# Fitting a minibinder to the loops of a phosphoglycolate phosphatase

A protein surface made mostly of loops poses a mixed chemical problem. Greasy side chains need covering, exposed backbone groups need hydrogen-bond partners, and nearby charges need accommodating. This site on a phosphoglycolate phosphatase from Planctomycetota presented all three to an 89-residue minibinder.

Target sequence: MNVILFDIDGTLLLTGGAGQRGMERALEKVFGITRPTEDIPAAGRTDFAITHDLFEFHGIDNTPAAWTQFSSEYFRQLPLAMAELDGFLLPGVRDILEILHAREDVRLGLLTGNFEEGAWLKLKHYGIDHYFQFGAFGDSHHSRDDVAKLAYEATHRHCGSPVAADRVWVIGDTPADVACARAIGANVVAVATGVYSYDELIPTLPDLLLHDLTDPGTLLSRLI

Starting binder: MSSSSLSRDLERFDDYAKYALWKARKSPERAKEIEKEVEKVKRELERGEASEEDVRRFVREFFTPEYLSSSAFERIVDSLVEIVKLAKR

In silico complex, binder last:
């Protein structure tokens, strides 16, 4: 049994900025904030960490009620933003998901910094939600390492038995994806389809470094 | 070859074109040039007016190795050629 855990943004798809626009609109709708948010990085981070930083930057009192109002409005705004922007599936993604989904010795899951509801909204918008049966999400942790630990636990539950870490593959586009795979002893594929170039990913020393997912044979040859 | 195969090739062209534009985003003049040529090729494909030679020239000129890997380049060439063949009747 091989288990493959995909990140979403920069690995499977790019929304054309819909995540940022959805959060900006949620800030305006819920808190009346129209000033731009500056210098809050998103790549490789959880939505929990990003939202925490947004609240701190804008001086929002982080109560459970404020958090719930924001996240609920974000989930309302995200599909609207995706309909307005020119997002797309990254090269080779649909083809490789079809190949992997057809294999009985492969299980597909998610390891993502997205809020869970946001993750499914994105995957549904691009018509790839049906490939994934389980995952771990960025609802409650600042660190992707903690999300990776949850994904490994979800792997065992989904498979009905423990899965050896060397049978698990994390696929992502950031140094944080490489680090989180190591935190659980999994193999990692880094793809240069996000904001980090191929050269910027070299020093992270992934098990595979690919420009994109258009040649599935490289990964397929590594599955046991 | 089914209509779902042609639909897959058209979808792949859209996605790869958007990816190339995204890769070119820090070069506004180049991005505008790519966008213009993508729209032109898209219209020609829809009208059945594109040739296989036109498509190969387009990909070579605007979807350079700077934006696409060798395998991505080959995939988009194959997809556009298939669209041309099916659109011709």
């Amino acid at each position: 049994m091989n288990v493959i855990l995909f990140d979403i943004d920069g690995t499977l798809l790019l929304t054309g900025g819909a995540g940022q626009r959805g959060m900006e609109r949620a800030l305006e709708k819920v808190f009346g904030i129209t000033r731009p948010t500056e210098d809050i990085p998103a790549a490789g981070r959880t939505d929990f960490a990003i939202t925490h930083d947004l609240f701190e930057f804008h001086g929002i009192d982080n109560t459970p009620a404020a958090w719930t109002q924001f996240s609920s409005e974000y989930f309302r705004q995200l599909p609207l933003a995706m309909a307005e922007l020119d997002g797309f599936l990254l090269p080779g993604v649909r083809d490789i998901l079809e190949i992997l989904h057809a294999r009985e010795d492969v299980r597909l899951g998610l390891l993502t910094g997205n809020f869970e509801e946001g993750a499914w909204l994105k995957l549904k918008h691009y018509g790839i939600d049906h490939y994934f049966q389980f995952g771990a999400f960025g609802d409650s942790h600042h660190s992707r390492d903690d999300v990776a630990k949850l994904a490994y636990e979800a792997t065992h539950r989904h498979c009905g038995s423990p899965v050896a870490a060397d049978r698990v593959w994390v696929i992502g586009d950031t140094p944080a994806d490489v680090a989180c795979a190591r935190a659980i002893g999994a193999n990692v594929v880094a793809v240069a389809t996000g904001v980090y170039s191929y050269d910027e990913l070299i020093p992270t020393l992934p098990d595979l470094l690919l420009h994109d997912l258009t040649d599935p044979g490289t990964l397929l040859s590594r599955l046991i | 070859m089914s209509s779902s195969s042609l639909s897959r090739d058209l979808e792949r062209f859209d996605d790869y074109a958007k990816y190339a534009l995204w890769k070119a985003r820090k070069s506004p003049e180049r991005a505008k040039e790519i966008e213009k040529e993508v729209e032109k090729v898209k219209r020609e494909l829809e009208r059945g007016e594109a040739s296989e030679e036109d498509v190969r020239r387009f990909v070579r000129e605007f979807f350079t190795p700077e934006y696409l890997s060798s395998s991505a380049f080959e995939r988009i060439v194959d997809s556009l050629v298939e669209i041309v063949k099916l659109a011709k009747r």

At the start, the binder's helix 1 laid Y16, Y19 and W22 across a patch including the target's F88, L90, P91 and T193, while its R8, E11 and R12 met the target's charged R94 and D95. The binder's S69, S71 and A72, around the start of helix 4, touched the target's H211, D212 and T214.

All structures and binding changes here are computational predictions, not observations. Each design was built on the best one so far, called the baseline, and compared with it.

## R12->K, S69->T and F73->Q

The variant with R12->K, S69->T and F73->Q showed better predicted binding than the starting binder. K12 kept the salt bridge to the target's D95. T69 kept serine's contacts with the target's H211 and D212 and added packing on D212, while position 73 had no steady contact before or after. The binder's S71 gained a hydrogen bond to the target's T214 backbone, though its E11 lost a salt bridge to R94. No substitution could be credited alone, and all three entered the baseline.

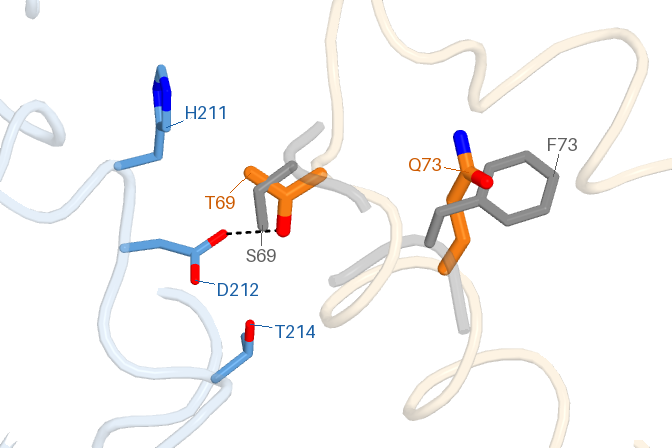
S69->T and F73->Q near the target's H211, D212 and T214, with old side chains gray, new ones orange and target residues blue. Throughout, dashed lines are the polar contacts of just the one model drawn; some don't hold up in repeat predictions, and the text doesn't count them.

## D9->E, D15->E and A72->S

D9->E, D15->E and A72->S in the binder were expected to lower affinity sharply. Position 9 stayed out of contact. The longer E15 traded packing on the target's F88 and L89 for a salt bridge with R94. S72 hydrogen-bonded to the target's D212 but gave up alanine's packing and backbone hydrogen bond with T214. The binder's Y16 and S71 also lost bonds to the target backbone. The new polar links apparently could not repay the lost fit.

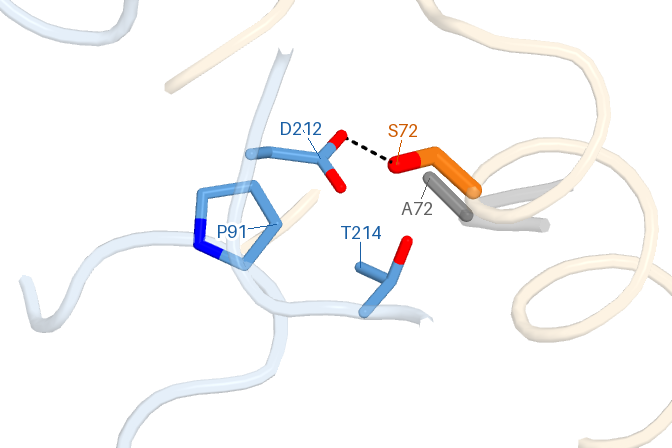
A72->S with the target's P91, D212 and T214.

## Y16->W, Y19->F and S71->V

For predicted binding, Y16->W, Y19->F and S71->V were strongly detrimental, and the binder could not be placed with confidence. In the baseline, Y16 packed on the target's P91 and T214 and hydrogen-bonded to the G92 backbone, Y19 covered F88, L90, P91 and T193, and S71 hydrogen-bonded to T214. The substitutions kept two aromatic rings but removed three hydroxyls and enlarged position 16, so lost bonds or crowding may have been responsible.

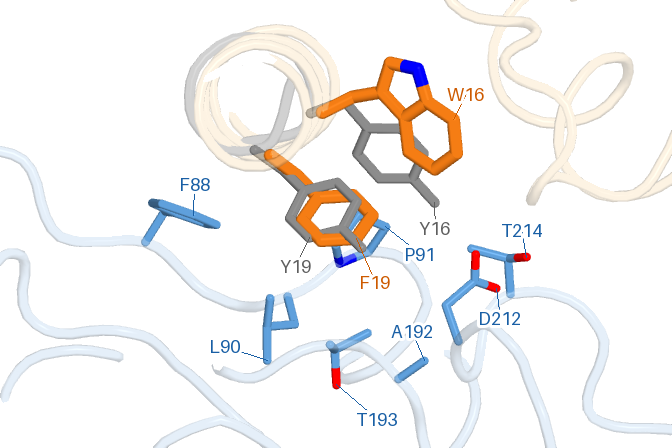
Y19->F and Y16->W amid the target's F88, L90, P91, T193 and T214.

## K12->R, S71->L and A72->F

K12->R, S71->L and A72->F yielded a binder predicted to grip far less firmly than the baseline. Arginine preserved the salt bridge to the target's D95, which pointed suspicion at helix 4. There, L71 lost serine's hold on the target's T214, F72 only grazed that residue, and the binder's T69 lost its hydrogen bond to D212. Bulky groups probably kept this helix from sitting close.

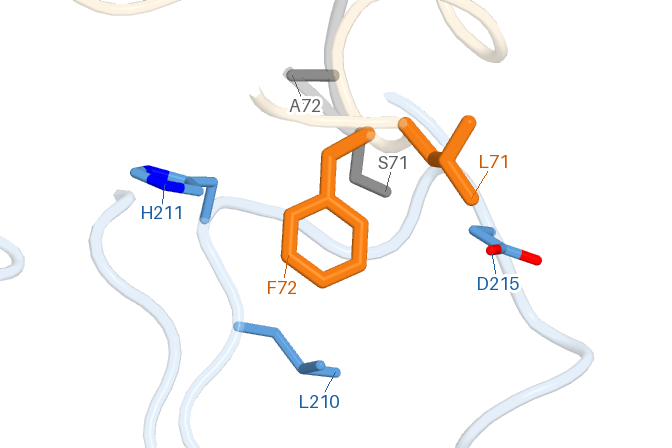
A72->F and S71->L near the target's L210, H211 and D215, with the old binder laid onto the new pose.

## K12->L, K18->N and Y19->R

The binder with K12->L, K18->N and Y19->R fell far short of the baseline in the predictions, with no reliable bound arrangement. Leucine could not replace lysine's salt bridge to the target's D95, and asparagine shortened a side chain that had rested on D86 and F88. Arginine put a flexible, charged group where a ring had covered the target's largely nonpolar patch, a plausible mismatch.

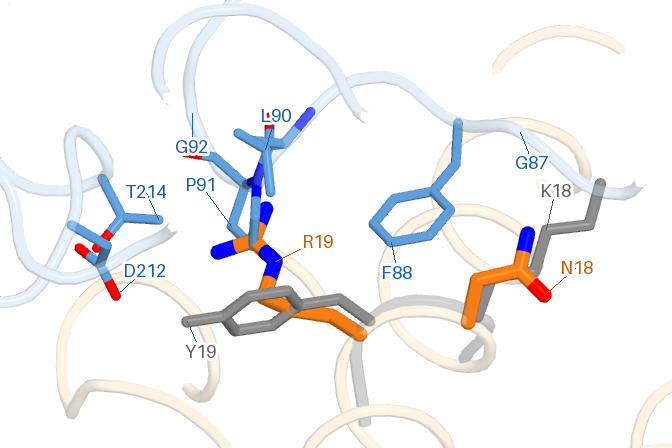
Y19->R and K18->N near the target's F88, L90 and P91, with the variant laid onto the earlier design's pose.

## Y16->A, Y19->I and K23->E

Carrying Y16->A, Y19->I and K23->E, the binder was predicted to bind much worse, and its placement was uncertain. K23 had only brushed the target's A192, so the tyrosines were the likelier cause. Alanine and isoleucine are nonpolar, but neither offers a broad, flat face to the target's P91.

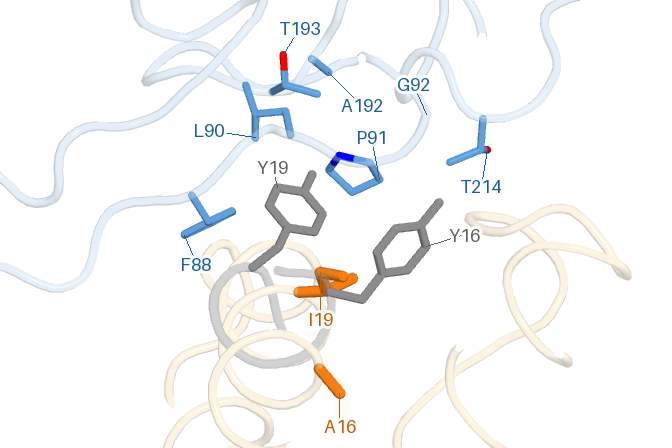
Y19->I and Y16->A with the target's F88, L90, P91, G92 and T193.

## K12->E, Y19->I and A72->N

The K12->E, Y19->I and A72->N variant showed much poorer predicted binding and no trustworthy pose. Y16 remained, but three other contacts were put at risk. Glutamate brought a like charge to the position that had paired with the target's D95, isoleucine removed the ring over F88 and L90, and asparagine enlarged the residue against T214. Their shares could not be separated.

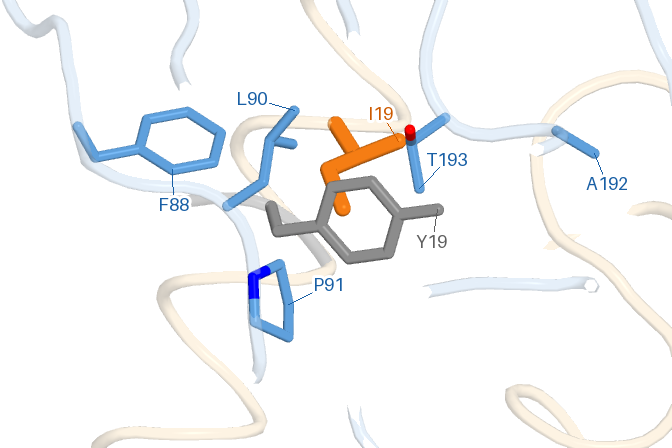
Y19->I beside the target's F88, L90, P91, A192 and T193.

## R8->Q, Y16->L and Y19->L

R8->Q, Y16->L and Y19->L were expected to cut affinity severely, and no convincing complex emerged. R8 had packed on the target's R94 despite their like charges. Any relief from neutralizing it was not enough alongside the loss of both tyrosines. Leucine's failure to stand in suggested that greasiness alone did not satisfy the patch around the target's P91.

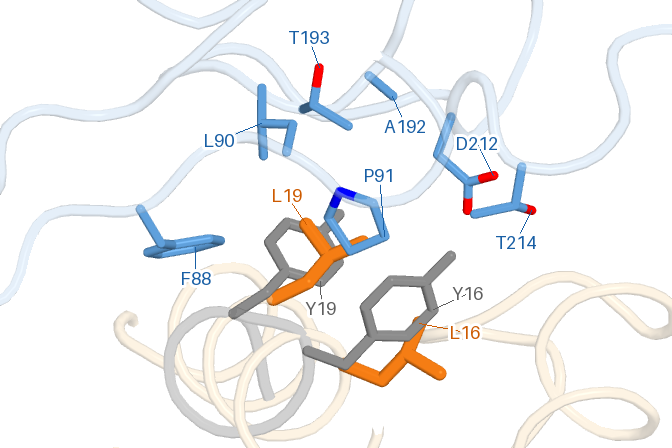
Y19->L and Y16->L with the target's F88, L90, P91, T193 and T214.

## K12->M, T69->N and R75->L

For modelled binding, K12->M, T69->N and R75->L were detrimental. Uncharged M12 lost the salt bridge to the target's D95. N69 hydrogen-bonded to both D212 and T214 on the target, while L75 swapped arginine's bond to the T214 backbone for packing. The binder's Y16 and S71 lost their bonds to the target backbone too. These losses seemed to outweigh the additions, which included the binder's W22 reaching V195.

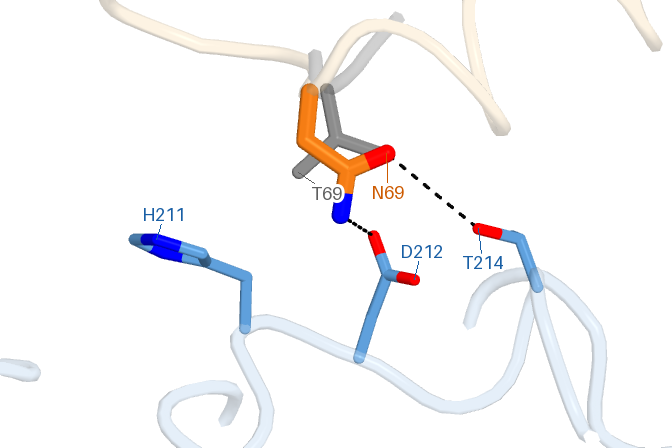
T69->N beside the target's H211, D212 and T214.

## K18->G, E35->K and R75->S

K18->G, E35->K and R75->S produced a binder predicted to hold the target more firmly. G18 gave up lysine's packing on the target's D86 and F88, S75 gave up arginine's hydrogen bond to the T214 backbone, and position 35 remained out of contact. The binder's S71 lost its bond to that backbone as well, but its D15 gained one to the target's L89 backbone.

Trimming two long side chains may have let the binder settle better, though the contacts did not clearly explain the gain. This design became the baseline.

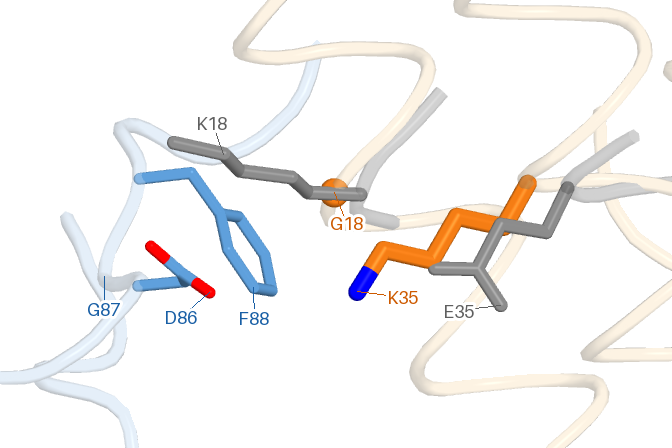
K18->G and E35->K, with the target's D86, G87 and F88.

## S2->R, K36->R and K88->R

The binder with S2->R, K36->R and K88->R roughly matched the new baseline in predicted binding. None of these binder positions touched the target steadily, with or without arginine. The baseline stood.

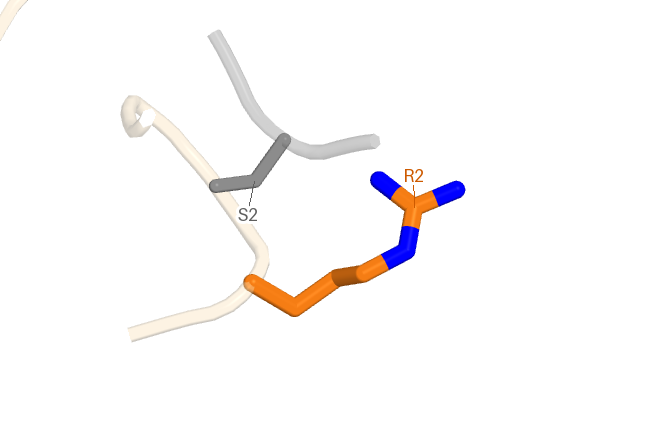
S2->R, with the old binder laid onto the new pose and no target residue close enough to draw.

## M1->S, S27->A and K36->R

Carrying M1->S, S27->A and K36->R, the binder was predicted to bind much like the baseline. These substitutions in two loops and helix 2 neither made nor broke a steady target contact, and were not kept.

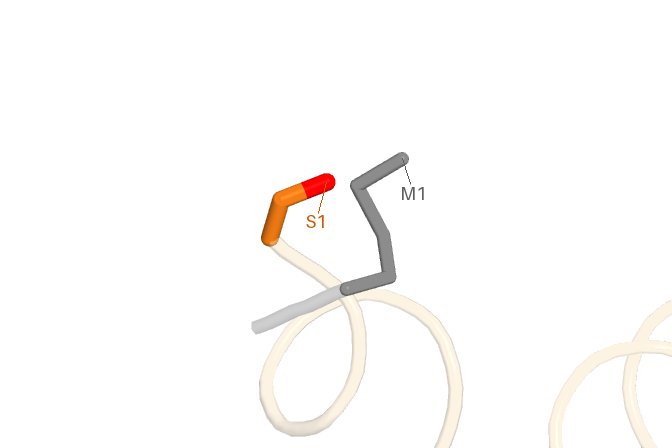
M1->S, with no target residue near enough to show.

## Y16->Q, S71->R and S75->H

The Y16->Q, S71->R and S75->H variant showed far weaker predicted binding. Q16 still touched the target's P91 but lost T214 and the G92 hydrogen bond. R71 left T214 for a salt bridge with the target's D215, and H75 made only glancing contact. The binder's A72 also let go of T214. Even with the binder's E11 pairing with R94 again, salt bridges seemed a poor exchange for the close fit around T214.

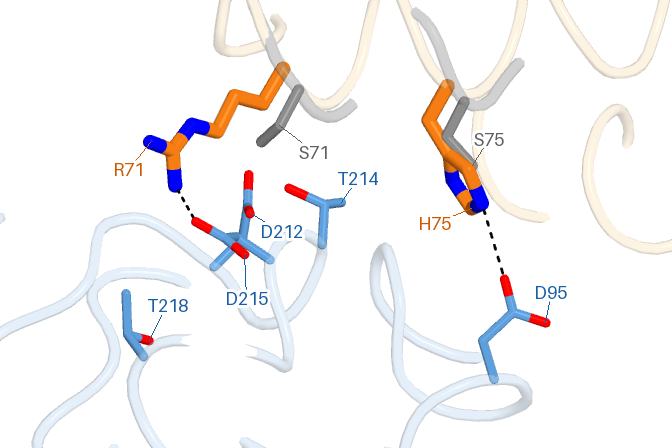
S71->R and S75->H near the target's D95, D212, T214 and D215.

## S3->E, R60->E and R89->Q

S3->E, R60->E and R89->Q in the binder were expected to leave affinity about the same. They made it considerably more negative, but all lay outside the interface, suggesting that net charge mattered little here. The baseline was retained.

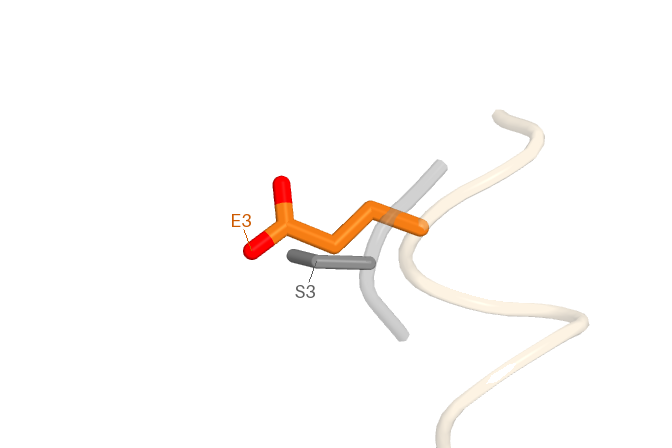
S3->E, with no target residue within drawing range.

## K32->R, E44->A and P65->S

For predicted binding, K32->R, E44->A and P65->S were essentially neutral. Neither the two helix 2 positions nor the loop position had a steady target partner before or after, and none was carried forward.

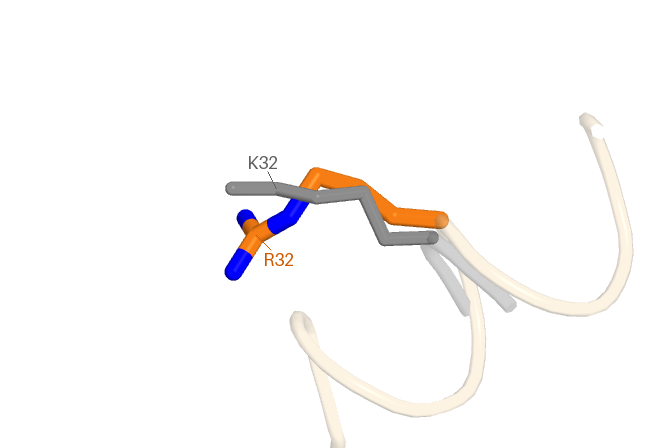
K32->R, with no target residue close enough to appear.

## Y19->Q, S71->T and A72->Q

Y19->Q, S71->T and A72->Q gave a binder with a much looser predicted grip. Of tyrosine's target partners, Q19 kept only P91. T71 lost steady contact despite retaining a hydroxyl, and Q72 scarcely reached the target's T214. The binder's D15 and Y16 lost their bonds to the target backbone, while its E11 and D15 paired with R94. Again, added salt bridges appeared unable to replace ring packing and a snug helix 4.

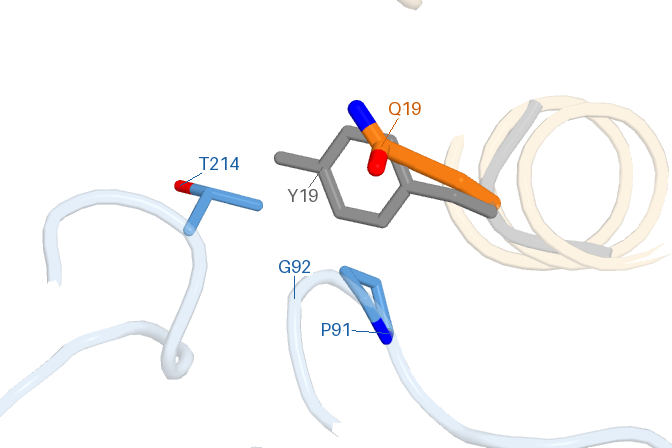
Y19->Q near the target's P91, G92 and T214, with the old binder laid onto the new pose.

## S2->R, S3->E and E74->K

The binder with S2->R, S3->E and E74->K was about level with the baseline in computed binding. Position 74 sat in helix 4 but, like the two near the N-terminus, had no steady target contact in either form. The baseline stayed.

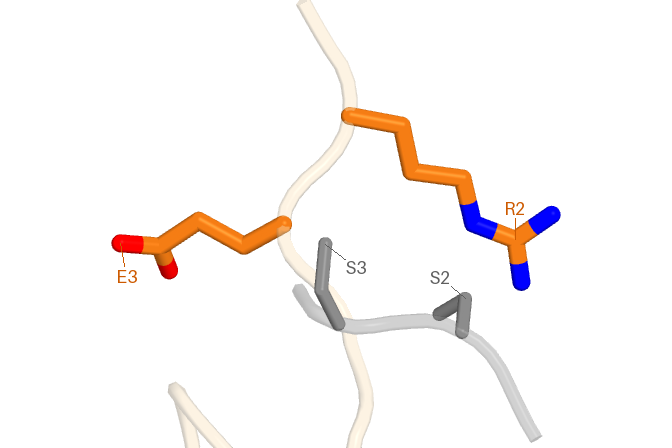
S2->R and S3->E, with the old binder laid onto the new pose and no target residue close enough to draw.

## S27->D, S51->T and T69->S

Carrying S27->D, S51->T and T69->S, the binder was expected to bind about as well as the baseline, which was kept. Loop positions 27 and 51 stayed out of contact. S69 lost packing on the target's H211 and D212 but preserved the hydrogen bond to D212, suggesting that threonine's extra methyl contributed little.

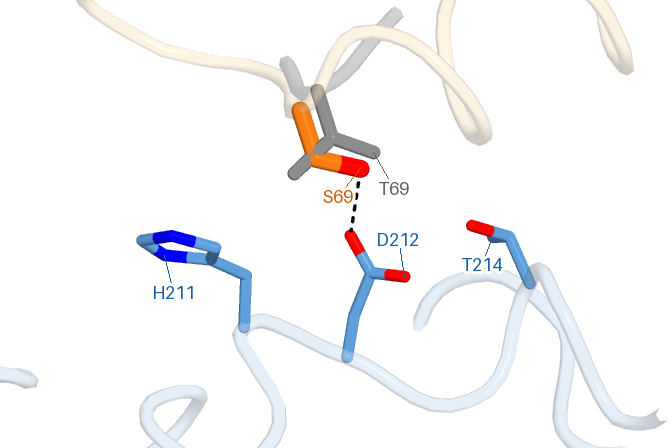
T69->S beside the target's H211, D212 and T214.

## What the predictions favored for this target

The best design carried R12->K, K18->G, E35->K, S69->T, F73->Q and R75->S. It was predicted to bind far better than the starting binder, with a confidently modelled interface.

Final binder: MSSSSLSRDLEKFDDYAGYALWKARKSPERAKEIKKEVEKVKRELERGEASEEDVRRFVREFFTPEYLTSSAQESIVDSLVEIVKLAKR

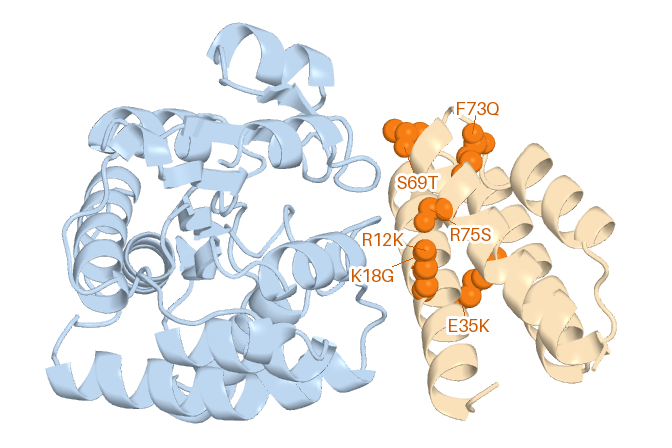
The whole final complex, with the target pale blue, the binder pale orange and side chains that differ from the start as orange spheres.

On the binder's helix 1, the predictions favored tyrosines at 16 and 19, covering the target's P91 and its neighbors, with Y16 bonded to the G92 backbone. Every design replacing either fared far worse, though always alongside other substitutions. The binder's W22 covered the target's L14, F88, T193 and G194 but was never varied. Aspartate at binder position 15 suited the target's F88 and L89, and a positive side chain at 12 complemented D95.

Around helix 4, the predictions favored small residues: serine or threonine at 69 to hydrogen-bond with the target's D212, and serine at 71 and alanine at 72 against T214. Long side chains were dispensable at binder positions 18 and 75, and surfaces away from the target tolerated varied chemistry. The changes to avoid, by these predictions, were replacing the tyrosines, removing the positive charge at 12, enlarging 71 or 72, and trading close packing and backbone hydrogen bonds for extra salt bridges.